Designing a minibinder against a head-to-tail stopper protein

The target is the head-to-tail stopper from an unclassified Dolichocephalovirinae virus.

Target sequence: MRAILRRAIRQAFLALGDIPVKATYKVKTSDSVYDPETGTSSTPSQLIDLPLVAFTRFTVKEMDRDPKIAAKDVKVLFPMEDLGREPSEDDTVIDNKGREWEIVRVLGEPSEQLGMLQCRLS

Starting binder, 91 residues: SLEELEEKIDELEDMADNNEDEEEIVEKLKELVEQIPNEVRRENLAGAIRDLLYLAKNGDPEERKIIFKIIIILLQVVIRYEIEKEEEEHH

Here is the predicted structure of the unmutated complex.
Amino acid sequence: MRAILRRAIRQAFLALGDIPVKATYKVKTSDSVYDPETGTSSTPSQLIDLPLVAFTRFTVKEMDRDPKIAAKDVKVLFPMEDLGREPSEDDTVIDNKGREWEIVRVLGEPSEQLGMLQCRLS
Amino acid sequence: SLEELEEKIDELEDMADNNEDEEEIVEKLKELVEQIPNEVRRENLAGAIRDLLYLAKNGDPEERKIIFKIIIILLQVVIRYEIEKEEEEHH
Repeated sequence: MRAILRRAIRQAFLALGDIPVKATYKVKTSDSVYDPETGTSSTPSQLIDLPLVAFTRFTVKEMDRDPKIAAKDVKVLFPMEDLGREPSEDDTVIDNKGREWEIVRVLGEPSEQLGMLQCRLS
Repeated sequence: SLEELEEKIDELEDMADNNEDEEEIVEKLKELVEQIPNEVRRENLAGAIRDLLYLAKNGDPEERKIIFKIIIILLQVVIRYEIEKEEEEHH
């Protein structure tokens, strides 16, 4: 079931046509790196390219049932196989216009083959 | 109207969550696919949804529920996209 479902989800995203866009998943690392040449510290990050990402709004029904969902929040959807790691609320998503979206919650679905995130502009 | 389609999708989500009549859910999903405005997207998504429904038919009840919810999410994405496009055209 999983491998076949994974493939079917990818084909469904391709079938959406121009609705999905390219996006970048930015993994926040916890370790700061001191640069002795500049005298500064930075927190390095890993960037993961996501080729097929749908940004959509929550429905009125979803917002009515969950007070943690703000009207300007977006639901971010992608084939989970493209991420290659477990998503985290510490991470961010960078859309195709360069806007950074903070991950408010990782939304679950039982197959674990469809990535679903509640995101908010920072 | 697109808002009526969105309400129908919301009703199907409730039916799927409550393990209601699976045959009715399938028939209503097929009906909603035919109402997708873009002809190319409608044709391509109909094929993808047929493949998902085939997987659901061969799964156990919990697997069917999961697949129905995935299809519903995909339809919500399409309908929400079209609603937002119409709202931009009317502003």

Every structure and binding outcome here is a computational prediction, with nothing measured.

Let's talk about R41G/L55M/Y81H. It is predicted to hurt binding compared with the starting design, our reference. Arg41, in the binder's helix 3, hydrogen-bonds to the backbone of target Leu16 and forms a salt bridge with Asp18. Glycine keeps neither link, although binder Arg42 takes over the bridge. Met55 adds target Leu5 to its Ile4 contact, and His81 still meets Ile19, so the missing arginine is the likeliest cause.

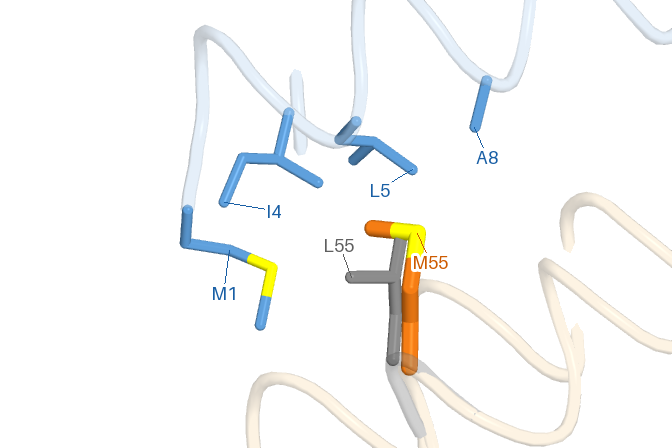
L55M beside target Ile4 and Leu5, with the old side chain gray, the new one orange and target residues blue. The close-ups each come from a single predicted structure, whose polar contacts are dashed; the text goes by what most predictions agree on, which may be fewer bonds.

When introduced into this binder, L52Y/E63F greatly impairs predicted binding. Tyr52 hydrogen-bonds to the backbone of target Ala8 and spreads onto Ala12, while Phe63 reaches Leu5 as well as Met1. However, binder Ala48 loses Ala12, and Arg41 and Leu45 lose their packing against Leu16. The bulky rings may keep helix 3 from lying flush.

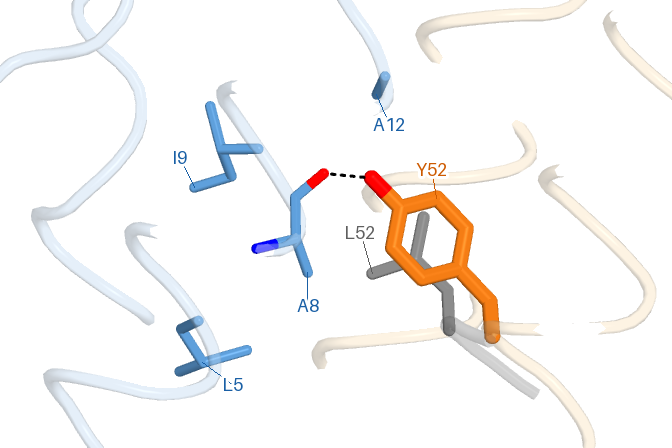
L52Y with target Leu5, Ala8, Ile9 and Ala12.

Due to L74F/R80L, the modelled interaction is reinforced, and this mutant becomes the reference. Leu74, in the binder's helix 4, reached only target Ala12, whereas phenylalanine also covers Phe13 and Leu16. Leu80 largely gives up the arginine's contact with target Arg57, but removes a positive charge beside it. Better hydrophobic filling and less repulsion could both contribute.

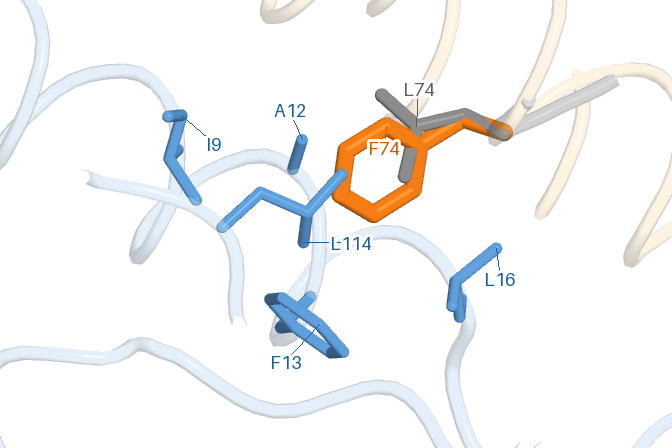
L74F with target Ala12, Phe13 and Leu16.

Let's talk about E6S/E13Q/I83Q. It leaves predicted binding about the same, so the reference stays. Glu6 and Glu13, in the binder's helix 1, only brushed the target around Thr59 to Lys61, and their replacements make no lasting contact. Position 83 stays on the fringe of target Arg57. These peripheral side chains probably had little to lose.

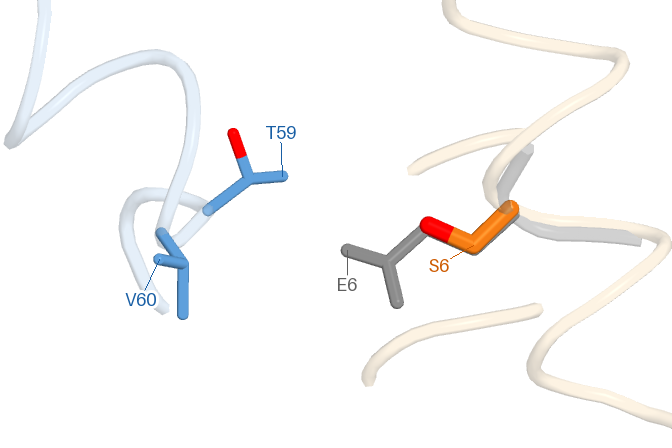
E6S near target Thr59 and Val60.

When introduced into this binder, G59V/I70N sharply weakens modelled binding. Ile70, in helix 4, rested against target Ile9. Asparagine trades that for a hydrogen bond to Glu109, probably poor payment for placing an amide by a hydrophobic surface. Val59 loses a faint contact with target Met1 and may also strain a binder loop built around glycine.

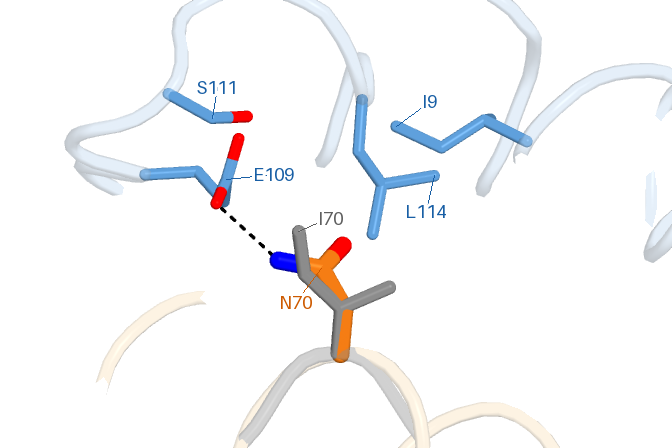
I70N with target Ile9 and Glu109.

Due to F74L/V78F, the predicted interaction is severely undermined. Back at leucine, binder position 74 keeps target Ala12 but releases Phe13 and Leu16. Phe78, one turn along, only grazes Leu16 and Ile19, as valine did, so the relocated ring apparently cannot stand in for the lost one. Several helix 3 contacts also disappear.

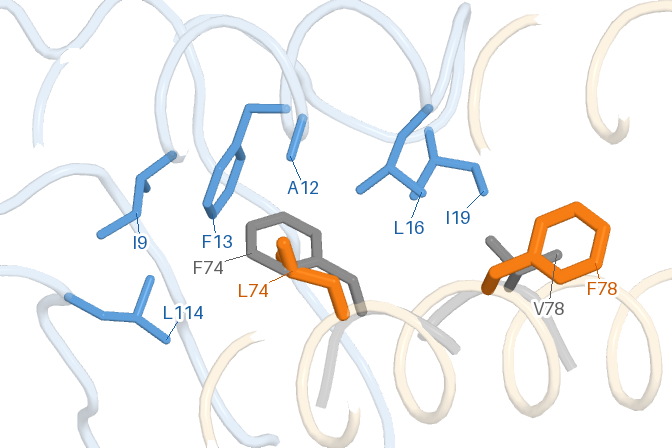
F74L/V78F with target Ala12, Phe13, Leu16 and Ile19.

Let's talk about I73Q/L80M/Y81H. It helps predicted binding and is carried forward as the reference. In helix 4, Gln73 gives up target Leu77 but keeps Leu114 and Met116, and its amide hydrogen-bonds to Lys75. That seems a good fit where hydrophobic strand residues border a charge. Met80 settles against target Arg57, His81 retains Ile19, and binder Glu6 and Asp10 gain hydrogen bonds to the Val60 backbone and Thr59, respectively. No single replacement can claim the gain.

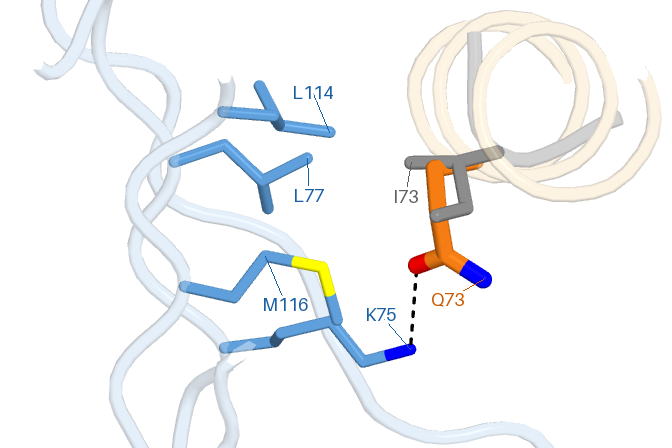
I73Q with target Lys75, Leu77, Leu114 and Met116.

When introduced into this binder, R41G/F74L impairs predicted binding. Gly41 again lacks the arginine's links to target Leu16 and Asp18, and this time binder Arg42 supplies packing but no salt bridge. Leu74 holds only Phe13, losing Ala12 and Leu16. Both replacements thin the coverage of target Leu16, which may explain the decline.

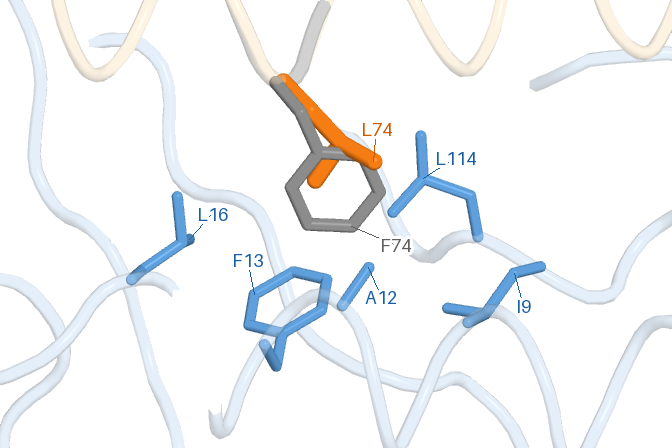
F74L with target Ala12, Phe13 and Leu16.

Due to L55Y/Q76L, the computed interaction is weakened. In the reference, Gln76 of helix 4 lies against target Thr59 and hydrogen-bonds to Glu62 and the Arg57 backbone. Leucine has no polar group to offer and makes only glancing contact. Tyr55 keeps target Ile4 but loses Leu5 despite its size, so either replacement could be responsible.

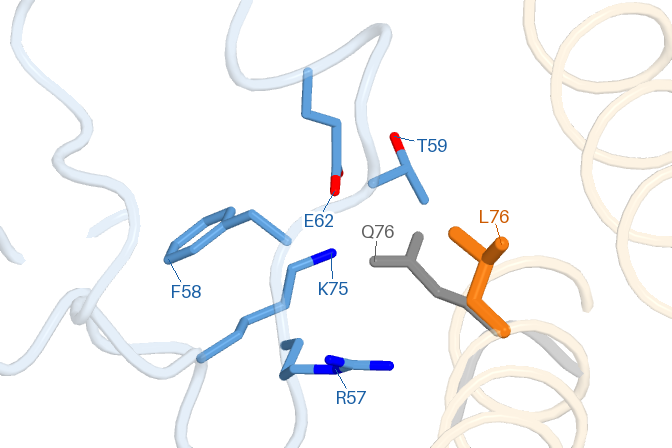
Q76L with target Arg57, Thr59 and Glu62.

Let's talk about A48N/F74L/V78L. It is predicted to hurt binding badly. Ala48, in helix 3, sat against target Ala12, while asparagine merely skims Gln11 and Ala15. Leu74 loses target Leu16, though Leu78 picks it up. Helix 3 also sheds contacts with Leu5, Ala15 and Leu16, suggesting that a larger, polar residue at 48 disrupts a close alanine-to-alanine fit.

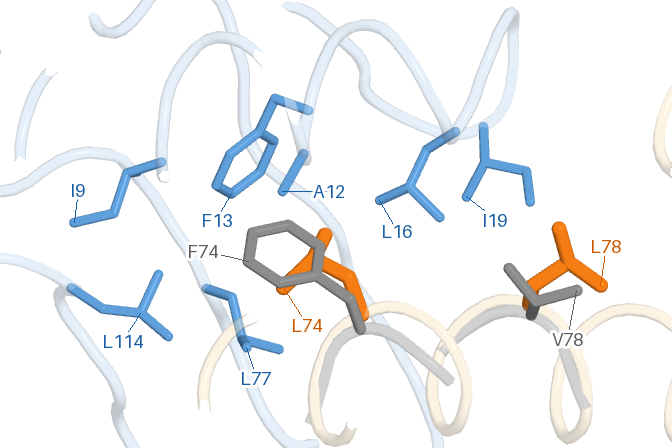
F74L/V78L with target Ala12, Phe13 and Leu16.

When introduced into this binder, L55I/Q73M/F74P reduces predicted binding. Pro74 loses target Phe13 and probably distorts helix 4, since proline cannot donate a backbone hydrogen bond. Met73 reaches across to Ala12 and Phe13, perhaps partly compensating, but abandons Lys75 and Met116. Ile55 loses target Leu5, and binder Arg41 lets go of Leu16.

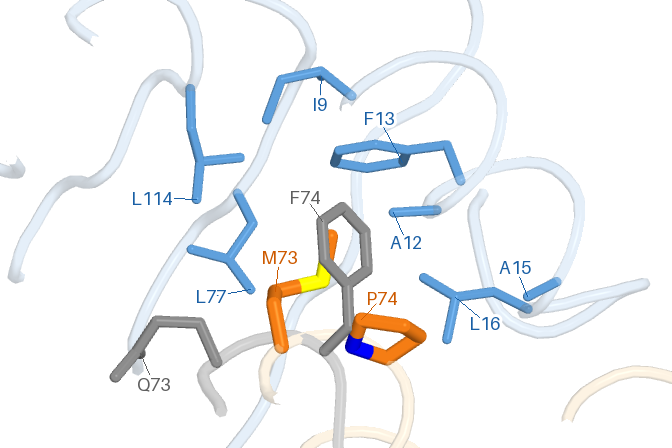
Q73M/F74P with target Ala12, Phe13, Leu16 and Leu77.

Due to F74Y/Q76W/E84D, the modelled interaction is heavily undermined. Tyr74 keeps the phenylalanine's partners and adds a hydrogen bond to the backbone of target Ile9. Trp76 retains its bond to the Arg57 backbone but loses Glu62, and the shorter Asp84 keeps the Arg57 salt bridge without the packing. Binder Asp10 also leaves Thr59. These modest shifts don't readily explain so large a drop, though a buried hydroxyl or a crowded indole might.

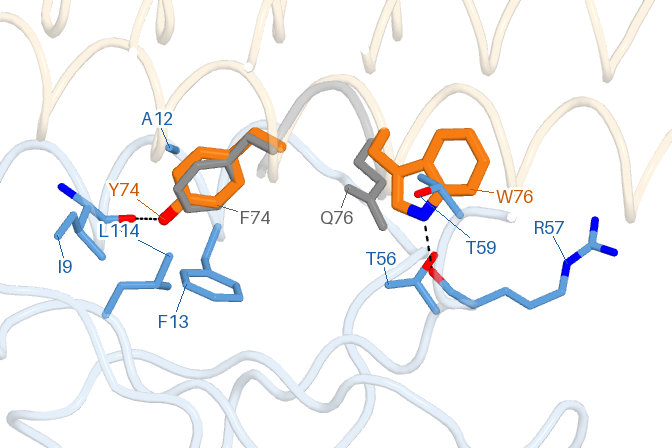
F74Y/Q76W with target Ile9, Phe13, Arg57 and Thr59.

Let's talk about D10N/Q73K/E84K. It barely changes predicted binding, and the reference stands. Lys73 still lies along target Leu114 and Met116 and forms a salt bridge with Glu62, although it sits near the like charge of Lys75. Lys84 forfeits the bridge to Arg57, and Asn10 swaps target Thr59 for a backbone hydrogen bond with Lys61. Binder Gln76 switches its hydrogen bonding to Lys75. This polar region seems able to rearrange, with gains offsetting losses.

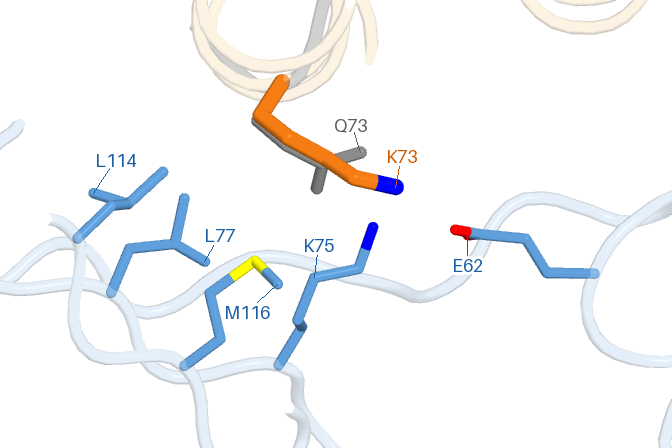
Q73K with target Glu62, Lys75, Leu114 and Met116.

When introduced into this binder, D10E/Q73P impairs computed binding. The longer Glu10 stays against target Lys61 but loses the hydrogen bond to Thr59. Pro73 still touches Leu114 and Met116, yet cannot bond to Lys75 and may bend helix 4. Binder Glu13 also ends up near target Glu62, a potential repulsion.

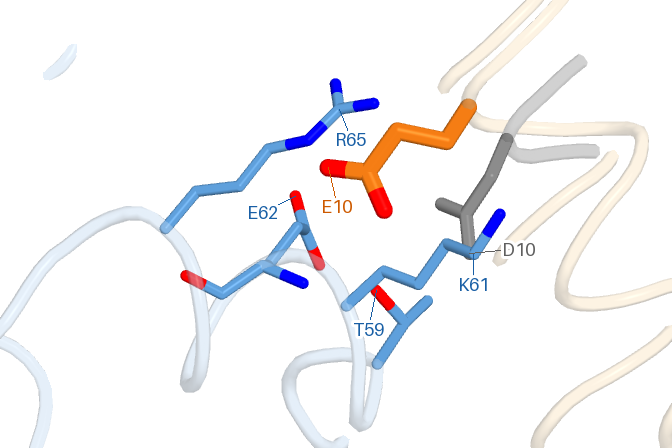
D10E with target Thr59, Lys61 and Glu62.

Due to E43P/I66V/Q73I, the predicted interaction is undermined. Ile73 regains target Leu77 at the expense of the Lys75 hydrogen bond, and binder Glu6 and Asp10 lose their bonds to Val60 and Thr59. Val66 keeps target Pro110 and Ser111. Position 43 has no stable target contact before or after, but proline there could disturb helix 3, so the loss cannot be pinned on position 73.

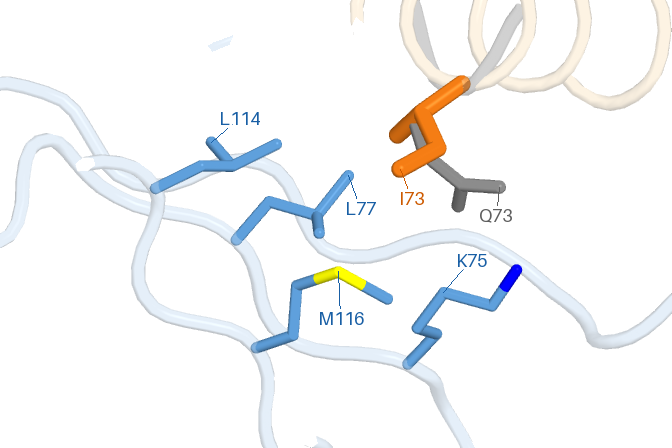
Q73I with target Lys75, Leu77, Leu114 and Met116.

Let's talk about I66V/F74R. It greatly hurts predicted binding. Arg74 reaches the same target residues as phenylalanine and hydrogen-bonds to the Ala12 backbone, but it puts a charge on a hydrophobic patch with no salt bridge, which is probably costly. Val66 trades target Pro110 for Leu5, and binder Arg41 loses its hold on Leu16.

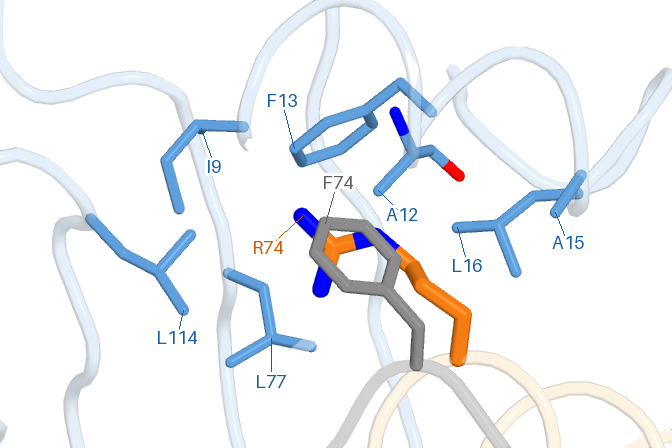
F74R with target Ala12, Phe13 and Leu16.

The best design overall is the seventh mutant, which differs from the start by I73Q/L74F/R80M/Y81H. It has a confidently modelled interface and better predicted binding than the starting binder.

Final sequence: SLEELEEKIDELEDMADNNEDEEEIVEKLKELVEQIPNEVRRENLAGAIRDLLYLAKNGDPEERKIIFKIIIQFLQVVIMHEIEKEEEEHH

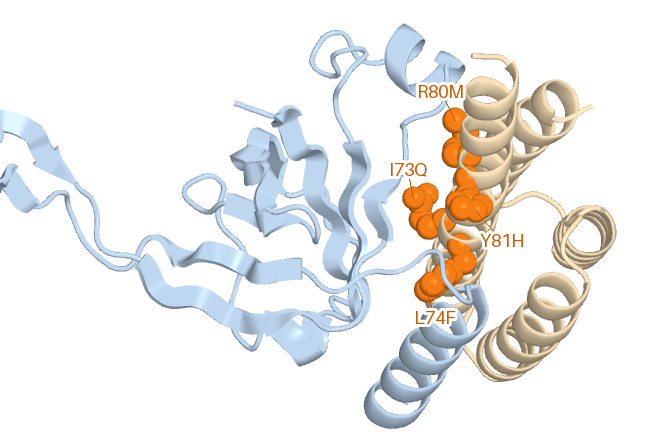
The final complex, with the target pale blue, the binder pale orange and side chains that differ from the start as orange spheres.

So what does this target want? The predictions favor nonpolar coverage of its helical face from Ile4 to Leu16, centered on binder Phe74 over target Ala12, Phe13 and Leu16. Every mutant that gives up this phenylalanine fares worse, though each carries other replacements too. Around it, the models favor a small Ala48, aliphatic Leu52, Leu55 and Ile70, and Arg41 reaching target Leu16 and Asp18.

On the polar side, they favor a long side chain with a polar tip at binder position 73, either glutamine or apparently lysine, and a hydrogen-bonding Gln76. Met80 and Glu84 meet target Arg57, although that salt bridge looks negotiable. The predictions argue against charge or a hydroxyl at 74, polar residues at 48 and 70, bulky rings at 52, 55 and 76, and prolines within helices 3 and 4. An extra hydrogen bond does not appear to pay for spoiling the hydrophobic fit.